Interface edits in a minibinder against a DUF721 domain-containing protein

The target is a DUF721 domain-containing protein from a Rhodothermaceae bacterium. Its site spans a helical N-terminal region and the edge of an adjoining β-sheet.

Target sequence: MNSQRQGAPQVLGDLMDTAIDDLGVRAGVDQSRAIEVWHDIAGPIIARVTERVWVRRGKMYVELNSGTWRQELHMHRIQWRDRLNEKLGKRIINEIVFR

Starting binder sequence: MAEELYREYLRELEELREEVISMLEEDPGEEGRDYAFDYYAVRAKRIGLRYGRRVEELFEGEEFEELIERMKEAALRIIRKVFEAIREAERRLQ

Modelled complex:
């Protein structure tokens, strides 16, 4: 068996996944990565009008406090979804819901 | 230095847990619980990566192994409390 020492950042950075496995909770292990990639591609201006972001069953929910931005993002939601999944390297998110 | 790093790491995770508790008090429903879970997960990962880098830079050998194991065990206890808080919020609604 190949035994390699995991780096300390990975050990401490993956503790949520460790806890999920230990407790037998079936959650998408890629959810936090998807949320981080979203913040990356959306940028600081959209972040300023974003109240909450979460993922459930392949849908990413982006809750906004600006009606104008909500409509703008909704109009391009397919492009945002495709860009997000492209950055993730696989299709994790089926739909982004801007509300 | 090891003890300070350990205490700082756990303090950040506990403060984050307190934020999650407040979120659950405001919105204990399914959306609030899903948001609180993801909120904690994203930020706990960032904190862990940051402190893990600091430990790697400052420690090696047996001291490194002992510190990482202590941090891991203590952090998992806090994370389990977060999961329990989310489950308790769900139970109170049912």

The starting 94-residue binder uses mainly its second and third helices, which cover target Leu12, Leu15, Met16 and Ile20 and reach Trp54 among the sheet's arginines. All structures and binding effects are predictions from modelled interfaces, not measurements. Each design is compared with its parent, the best design up to that point.

R7E is predicted to leave binding essentially unchanged. Neither arginine nor glutamate at this position in the binder's first helix makes a steady target contact, which probably explains the tolerance of a charge reversal. The parent is retained.

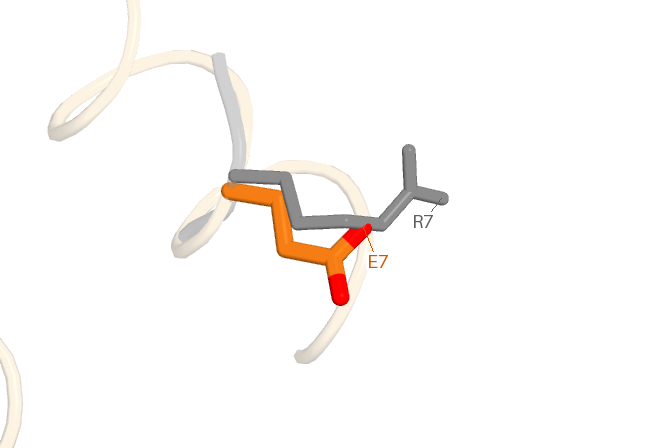
R7E, with no target residue close enough to draw; close-ups show old side chains in gray, new ones in orange and target residues in blue. Throughout, dashed lines are the polar contacts of just the one model drawn; the text goes by what most predictions agree on, which may be fewer bonds.

The F37R design parallels the parent in predicted binding. In the binder's second helix, Phe37 packs against target Ile20, whereas Arg37 hydrogen-bonds to the backbone of target Val55. The nonpolar loss and polar gain may offset each other, and the edit is not adopted.

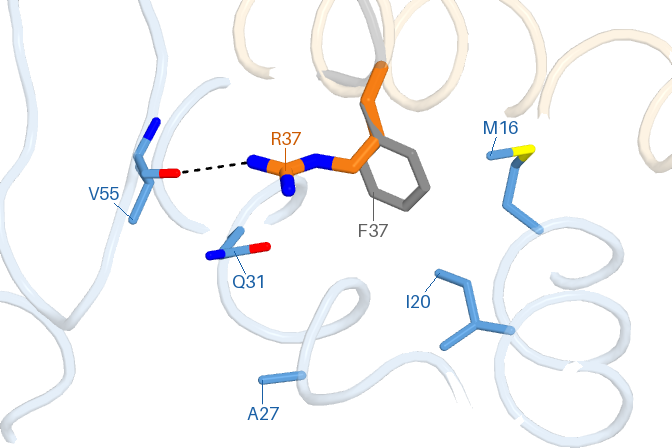
F37R with target Met16, Ile20, Ala27, Gln31 and Val55.

G48L is a predicted regression from the parent. Gly48, in the binder's second helix, only grazes target Pro9, Leu12 and Gly13, and the leucine design yields no reliable pose. The helices may approach too closely here for a bulky side chain, and glycine stays.

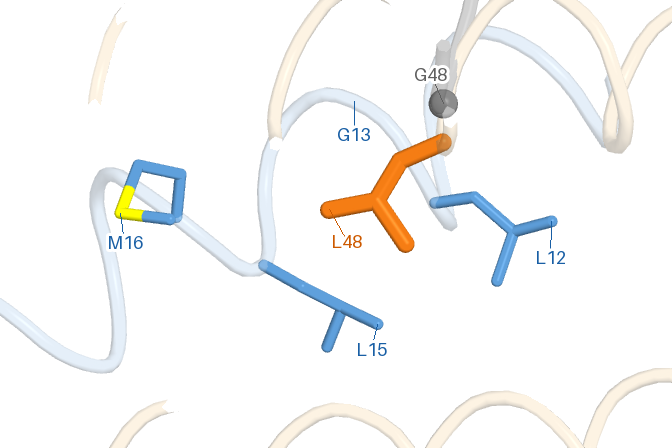
G48L with target Leu12, Gly13, Leu15 and Met16.

F37R/L49R/I79A is predicted to enhance binding greatly. Binder Arg37 exchanges phenylalanine's contact with target Ile20 for Val25 packing and a hydrogen bond to the Val55 backbone, although it lies near the like-charged Arg26. Binder Arg49 keeps leucine's contact with target Pro9, loses Gly13 and forms a salt bridge with Glu36. In the binder's third helix, Ala79 keeps isoleucine's contact with target Met16 but not Leu15.

Elsewhere, binder Lys45 gains salt bridges to target Asp17 and Glu36, while binder Arg46 loses its bridge to Glu36. Better charge pairing and a resettling of the helices may both contribute. F37R alone was neutral and the other edits are not isolated, so the credit belongs to the combination, which becomes the parent.

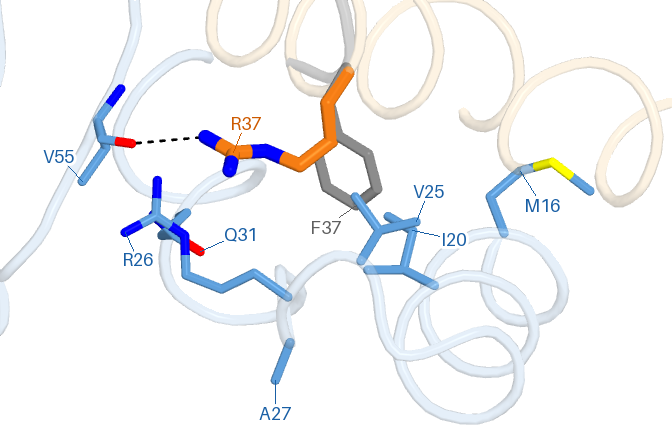
F37R with target Ile20, Val25, Arg26 and Val55.

The E56D design matches the parent in predicted binding. At the end of the binder's second helix, aspartate keeps glutamate's packing and backbone hydrogen bond with target Ala8 but loses Pro9. Either acid appears adequate, and Glu56 remains.

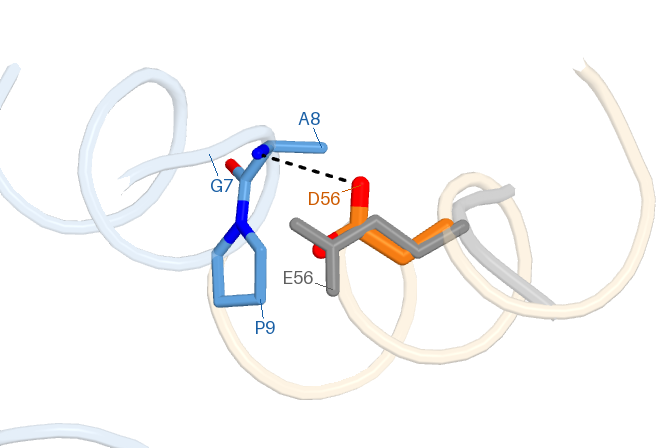
E56D with target Gly7, Ala8 and Pro9.

E30K/I68L/K72R is a large predicted regression. In the parent, binder Glu30 forms a salt bridge with target Arg56. In the third helix, binder Ile68 lies loosely beside target Ala8, Val11 and Leu12, and binder Lys72 rests on Val11 and Leu15. No dependable pose emerges for the new design. Repulsion between Lys30 and Arg56 is plausible, but the edits cannot be separated, and none is kept.

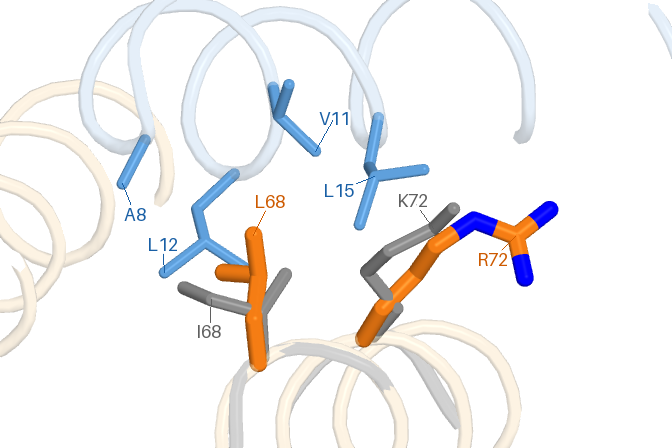
I68L and K72R laid onto the parent's pose, with target Ala8, Val11, Leu12 and Leu15.

E30K/I68Y/F83M is predicted to reduce binding sharply. It again removes the acid facing target Arg56, enlarges binder residue 68, and replaces binder Phe83, whose ring covers target Ile20, Leu23 and Val25. The complex cannot be placed with confidence. E30K is common to this design and the last, which makes it a suspect without isolating it. The parent stands.

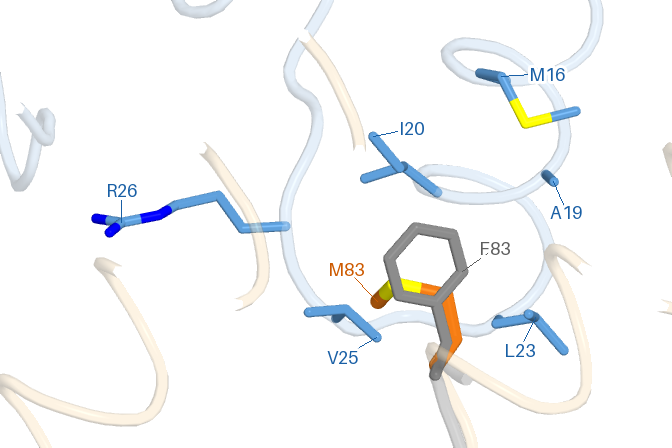
F83M laid onto the parent's pose, with target Ile20, Leu23 and Val25.

The R80K design performs on a par with the parent in predicted binding. Both side chains pack against target Leu23 from the binder's third helix, presumably through their aliphatic stems. Arg80 is retained.

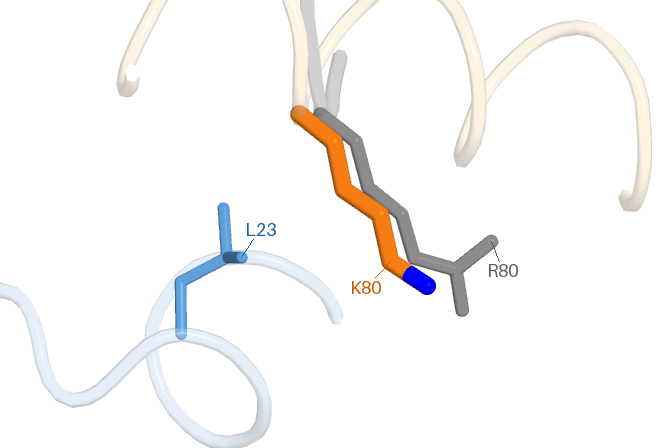
R80K with target Leu23.

E31K is a steep predicted decline from the parent. Glu31, early in the binder's second helix, lies against target Trp54 and forms salt bridges with Arg52 and Arg99. Lysine gives no trustworthy pose, probably because it brings a positive charge into this basic cluster. The edit is discarded.

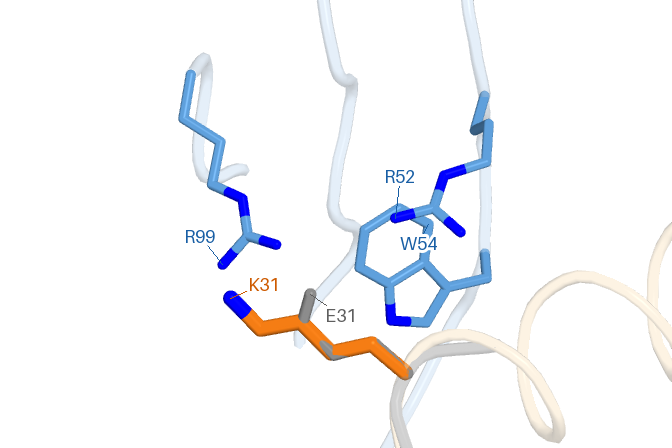
E31K laid onto the parent's pose, with target Arg52, Trp54 and Arg99.

E31D is predicted to enhance binding. Binder Asp31 keeps the contacts with target Trp54 and Arg99 but pairs with Arg56 in place of Arg52, and binder Arg46 regains its salt bridge to target Glu36. The shorter acid seems to position its charge better among the arginines. This design becomes the parent.

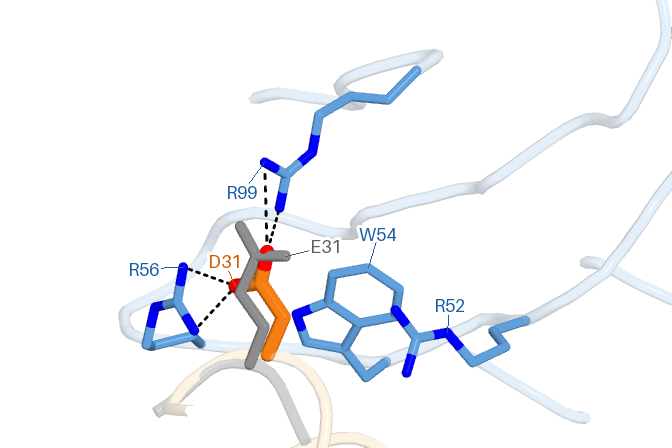
E31D with target Arg52, Trp54, Arg56 and Arg99.

The D34E design falls far below the parent in predicted binding. Binder Asp34, a helical turn beyond Asp31, packs against target Trp54 and forms a salt bridge with Arg56. Glutamate preserves the charge yet produces no reliable pose, suggesting that the extra methylene does not fit. It is not adopted.

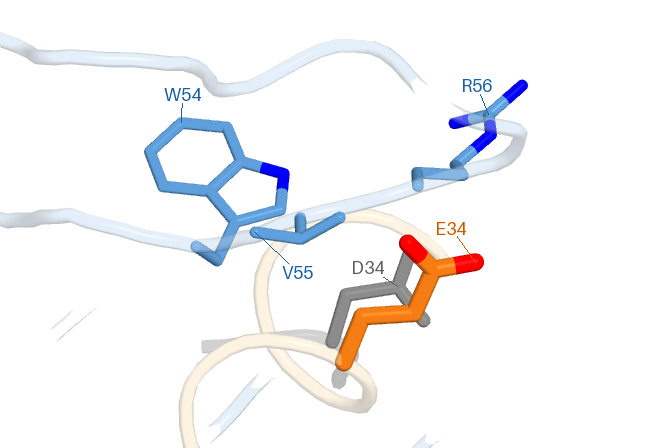
D34E with target Trp54, Val55 and Arg56.

D34I is a major predicted regression. Binder Ile34 packs against target Trp54 and Arg56 but cannot form aspartate's salt bridge. Binder Arg46 also loses target Glu36, and binder Phe83 loses target Val25. Together with D34E, this suggests that the position needs both negative charge and a short reach, so Asp34 stays.

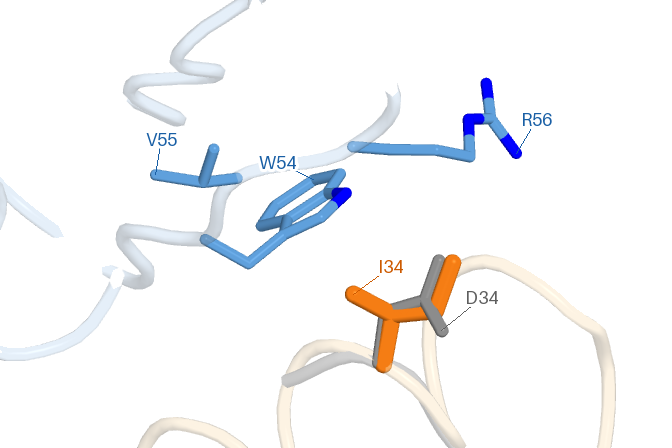
D34I with target Trp54, Val55 and Arg56.

A41V is predicted to strengthen binding. Ala41, midway along the binder's second helix, scarcely reaches target Met16 and Ile20, whereas valine packs against both. Binder Lys45 also gains contact with Met16. The added methyl groups probably fill a small hydrophobic gap, and this design becomes the parent.

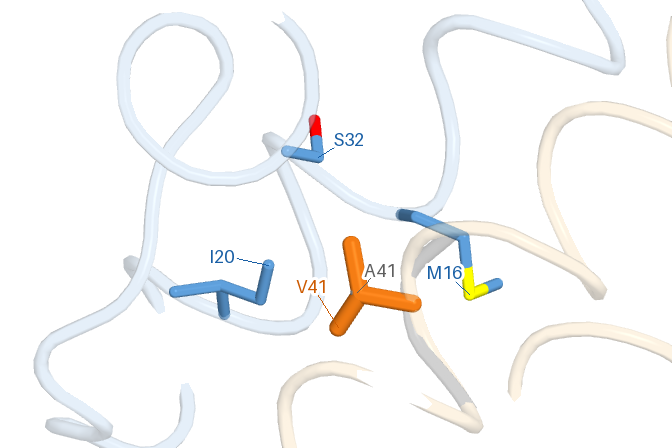
A41V with target Met16, Ile20 and Ser32.

G48L, made on this parent, underperforms it in predicted binding. Binder Leu48 packs against target Leu12, which glycine only skims, but binder Ile68 loses Leu12 and binder Lys72 loses target Val11. Crowding that displaces neighbouring contacts would fit both G48L designs. Glycine is kept.

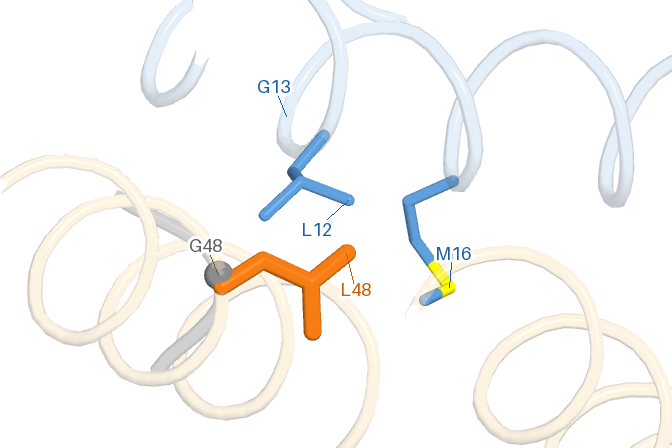
G48L with target Leu12, Gly13 and Met16.

D31E is a predicted step down from the parent. The restored binder glutamate keeps target Trp54 and Arg99, switches from Arg56 back to Arg52, and sits near target Glu63. That like-charge approach may add to the cost of the longer side chain. The result agrees with E31D, and Asp31 remains.

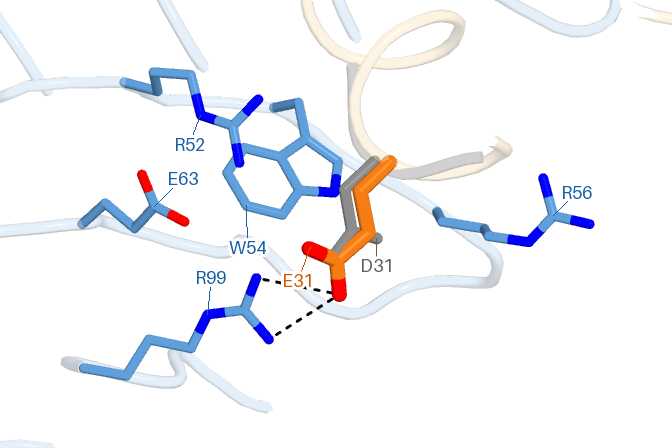
D31E with target Arg52, Trp54, Arg56, Glu63 and Arg99.

M71L is predicted to have little effect on binding. Methionine and leucine both pack against target Leu12 from the binder's third helix, although binder Lys72 loses target Val11 after the edit. Either hydrophobic side chain seems to serve, and Met71 is retained.

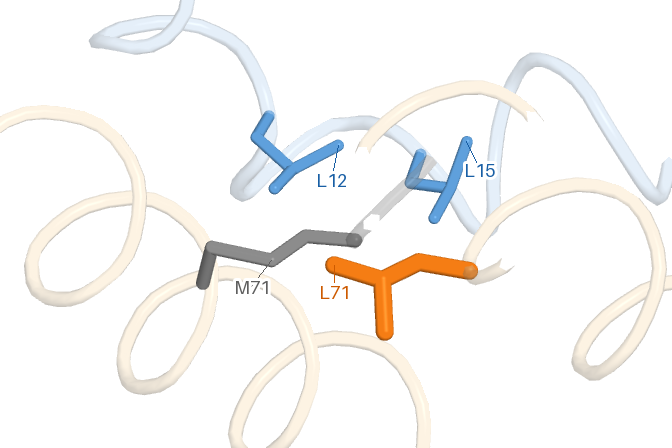
M71L with target Leu12 and Leu15.

The R37Y design trails the parent in predicted binding. Binder Arg37 contacts target Val25 and Ala27 and hydrogen-bonds to the Val55 backbone. Tyrosine instead packs against Ile20, Val25 and Arg26 and bonds to the Arg26 backbone. Binder Asp34 gains a salt bridge to target Arg26, while binder Asp31 loses its bridge to Arg56. The lost links to the sheet may outweigh the gains, though the contacts alone do not settle this. Arg37 stays.

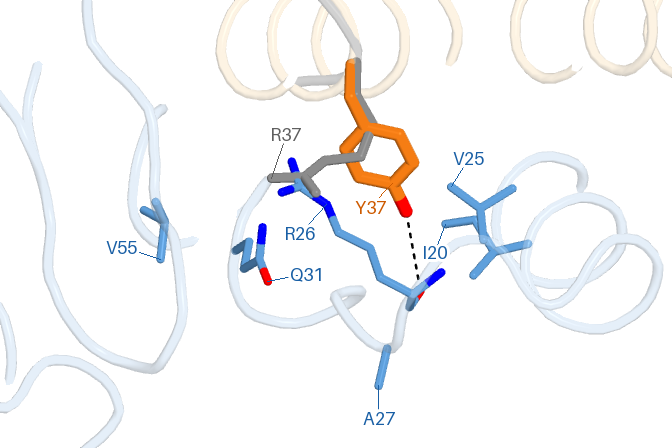
R37Y with target Ile20, Val25, Arg26, Ala27 and Val55.

The best design overall carries E31D/F37R/A41V/L49R/I79A. It is predicted to bind far better than the starting binder, and its interface is modelled with confidence.

Final binder sequence: MAEELYREYLRELEELREEVISMLEEDPGEDGRDYARDYYVVRAKRIGRRYGRRVEELFEGEEFEELIERMKEAALRIARKVFEAIREAERRLQ

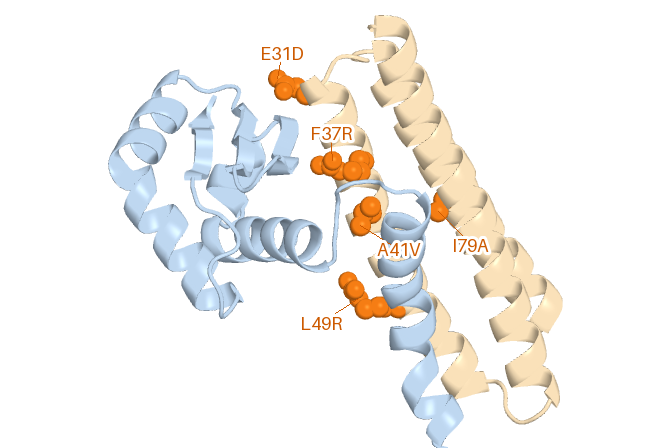
The final complex, with the target in pale blue, the binder in pale orange and side chains that differ from the start as orange spheres.

At the target's sheet, the predictions favor acidic binder residues around Trp54, Arg56 and Arg99. Aspartate is preferred to glutamate at both 31 and 34, while lysine at 31 and isoleucine at 34 are strongly disfavored. Glu30 is worth keeping, although it was changed only alongside other edits. Arg37 reaches the target's Val55 backbone and is preferred to tyrosine, though by itself it offered no predicted gain over phenylalanine. Near target Asp17 and Glu36, the favored design presents basic residues at 45, 46 and 49, with Arg49 supported only as part of a combination.

Along the target's hydrophobic helical face, the predictions favor nonpolar side chains sized to the available space: valine at binder position 41 against Met16 and Ile20, methionine or leucine at 71 against Leu12, and glycine at 48, where leucine should be avoided. Ala79 and Phe83 complete this surface, though neither is tested alone. Binder positions 7, 56 and 80 tolerate the substitutions tried, with no predicted benefit.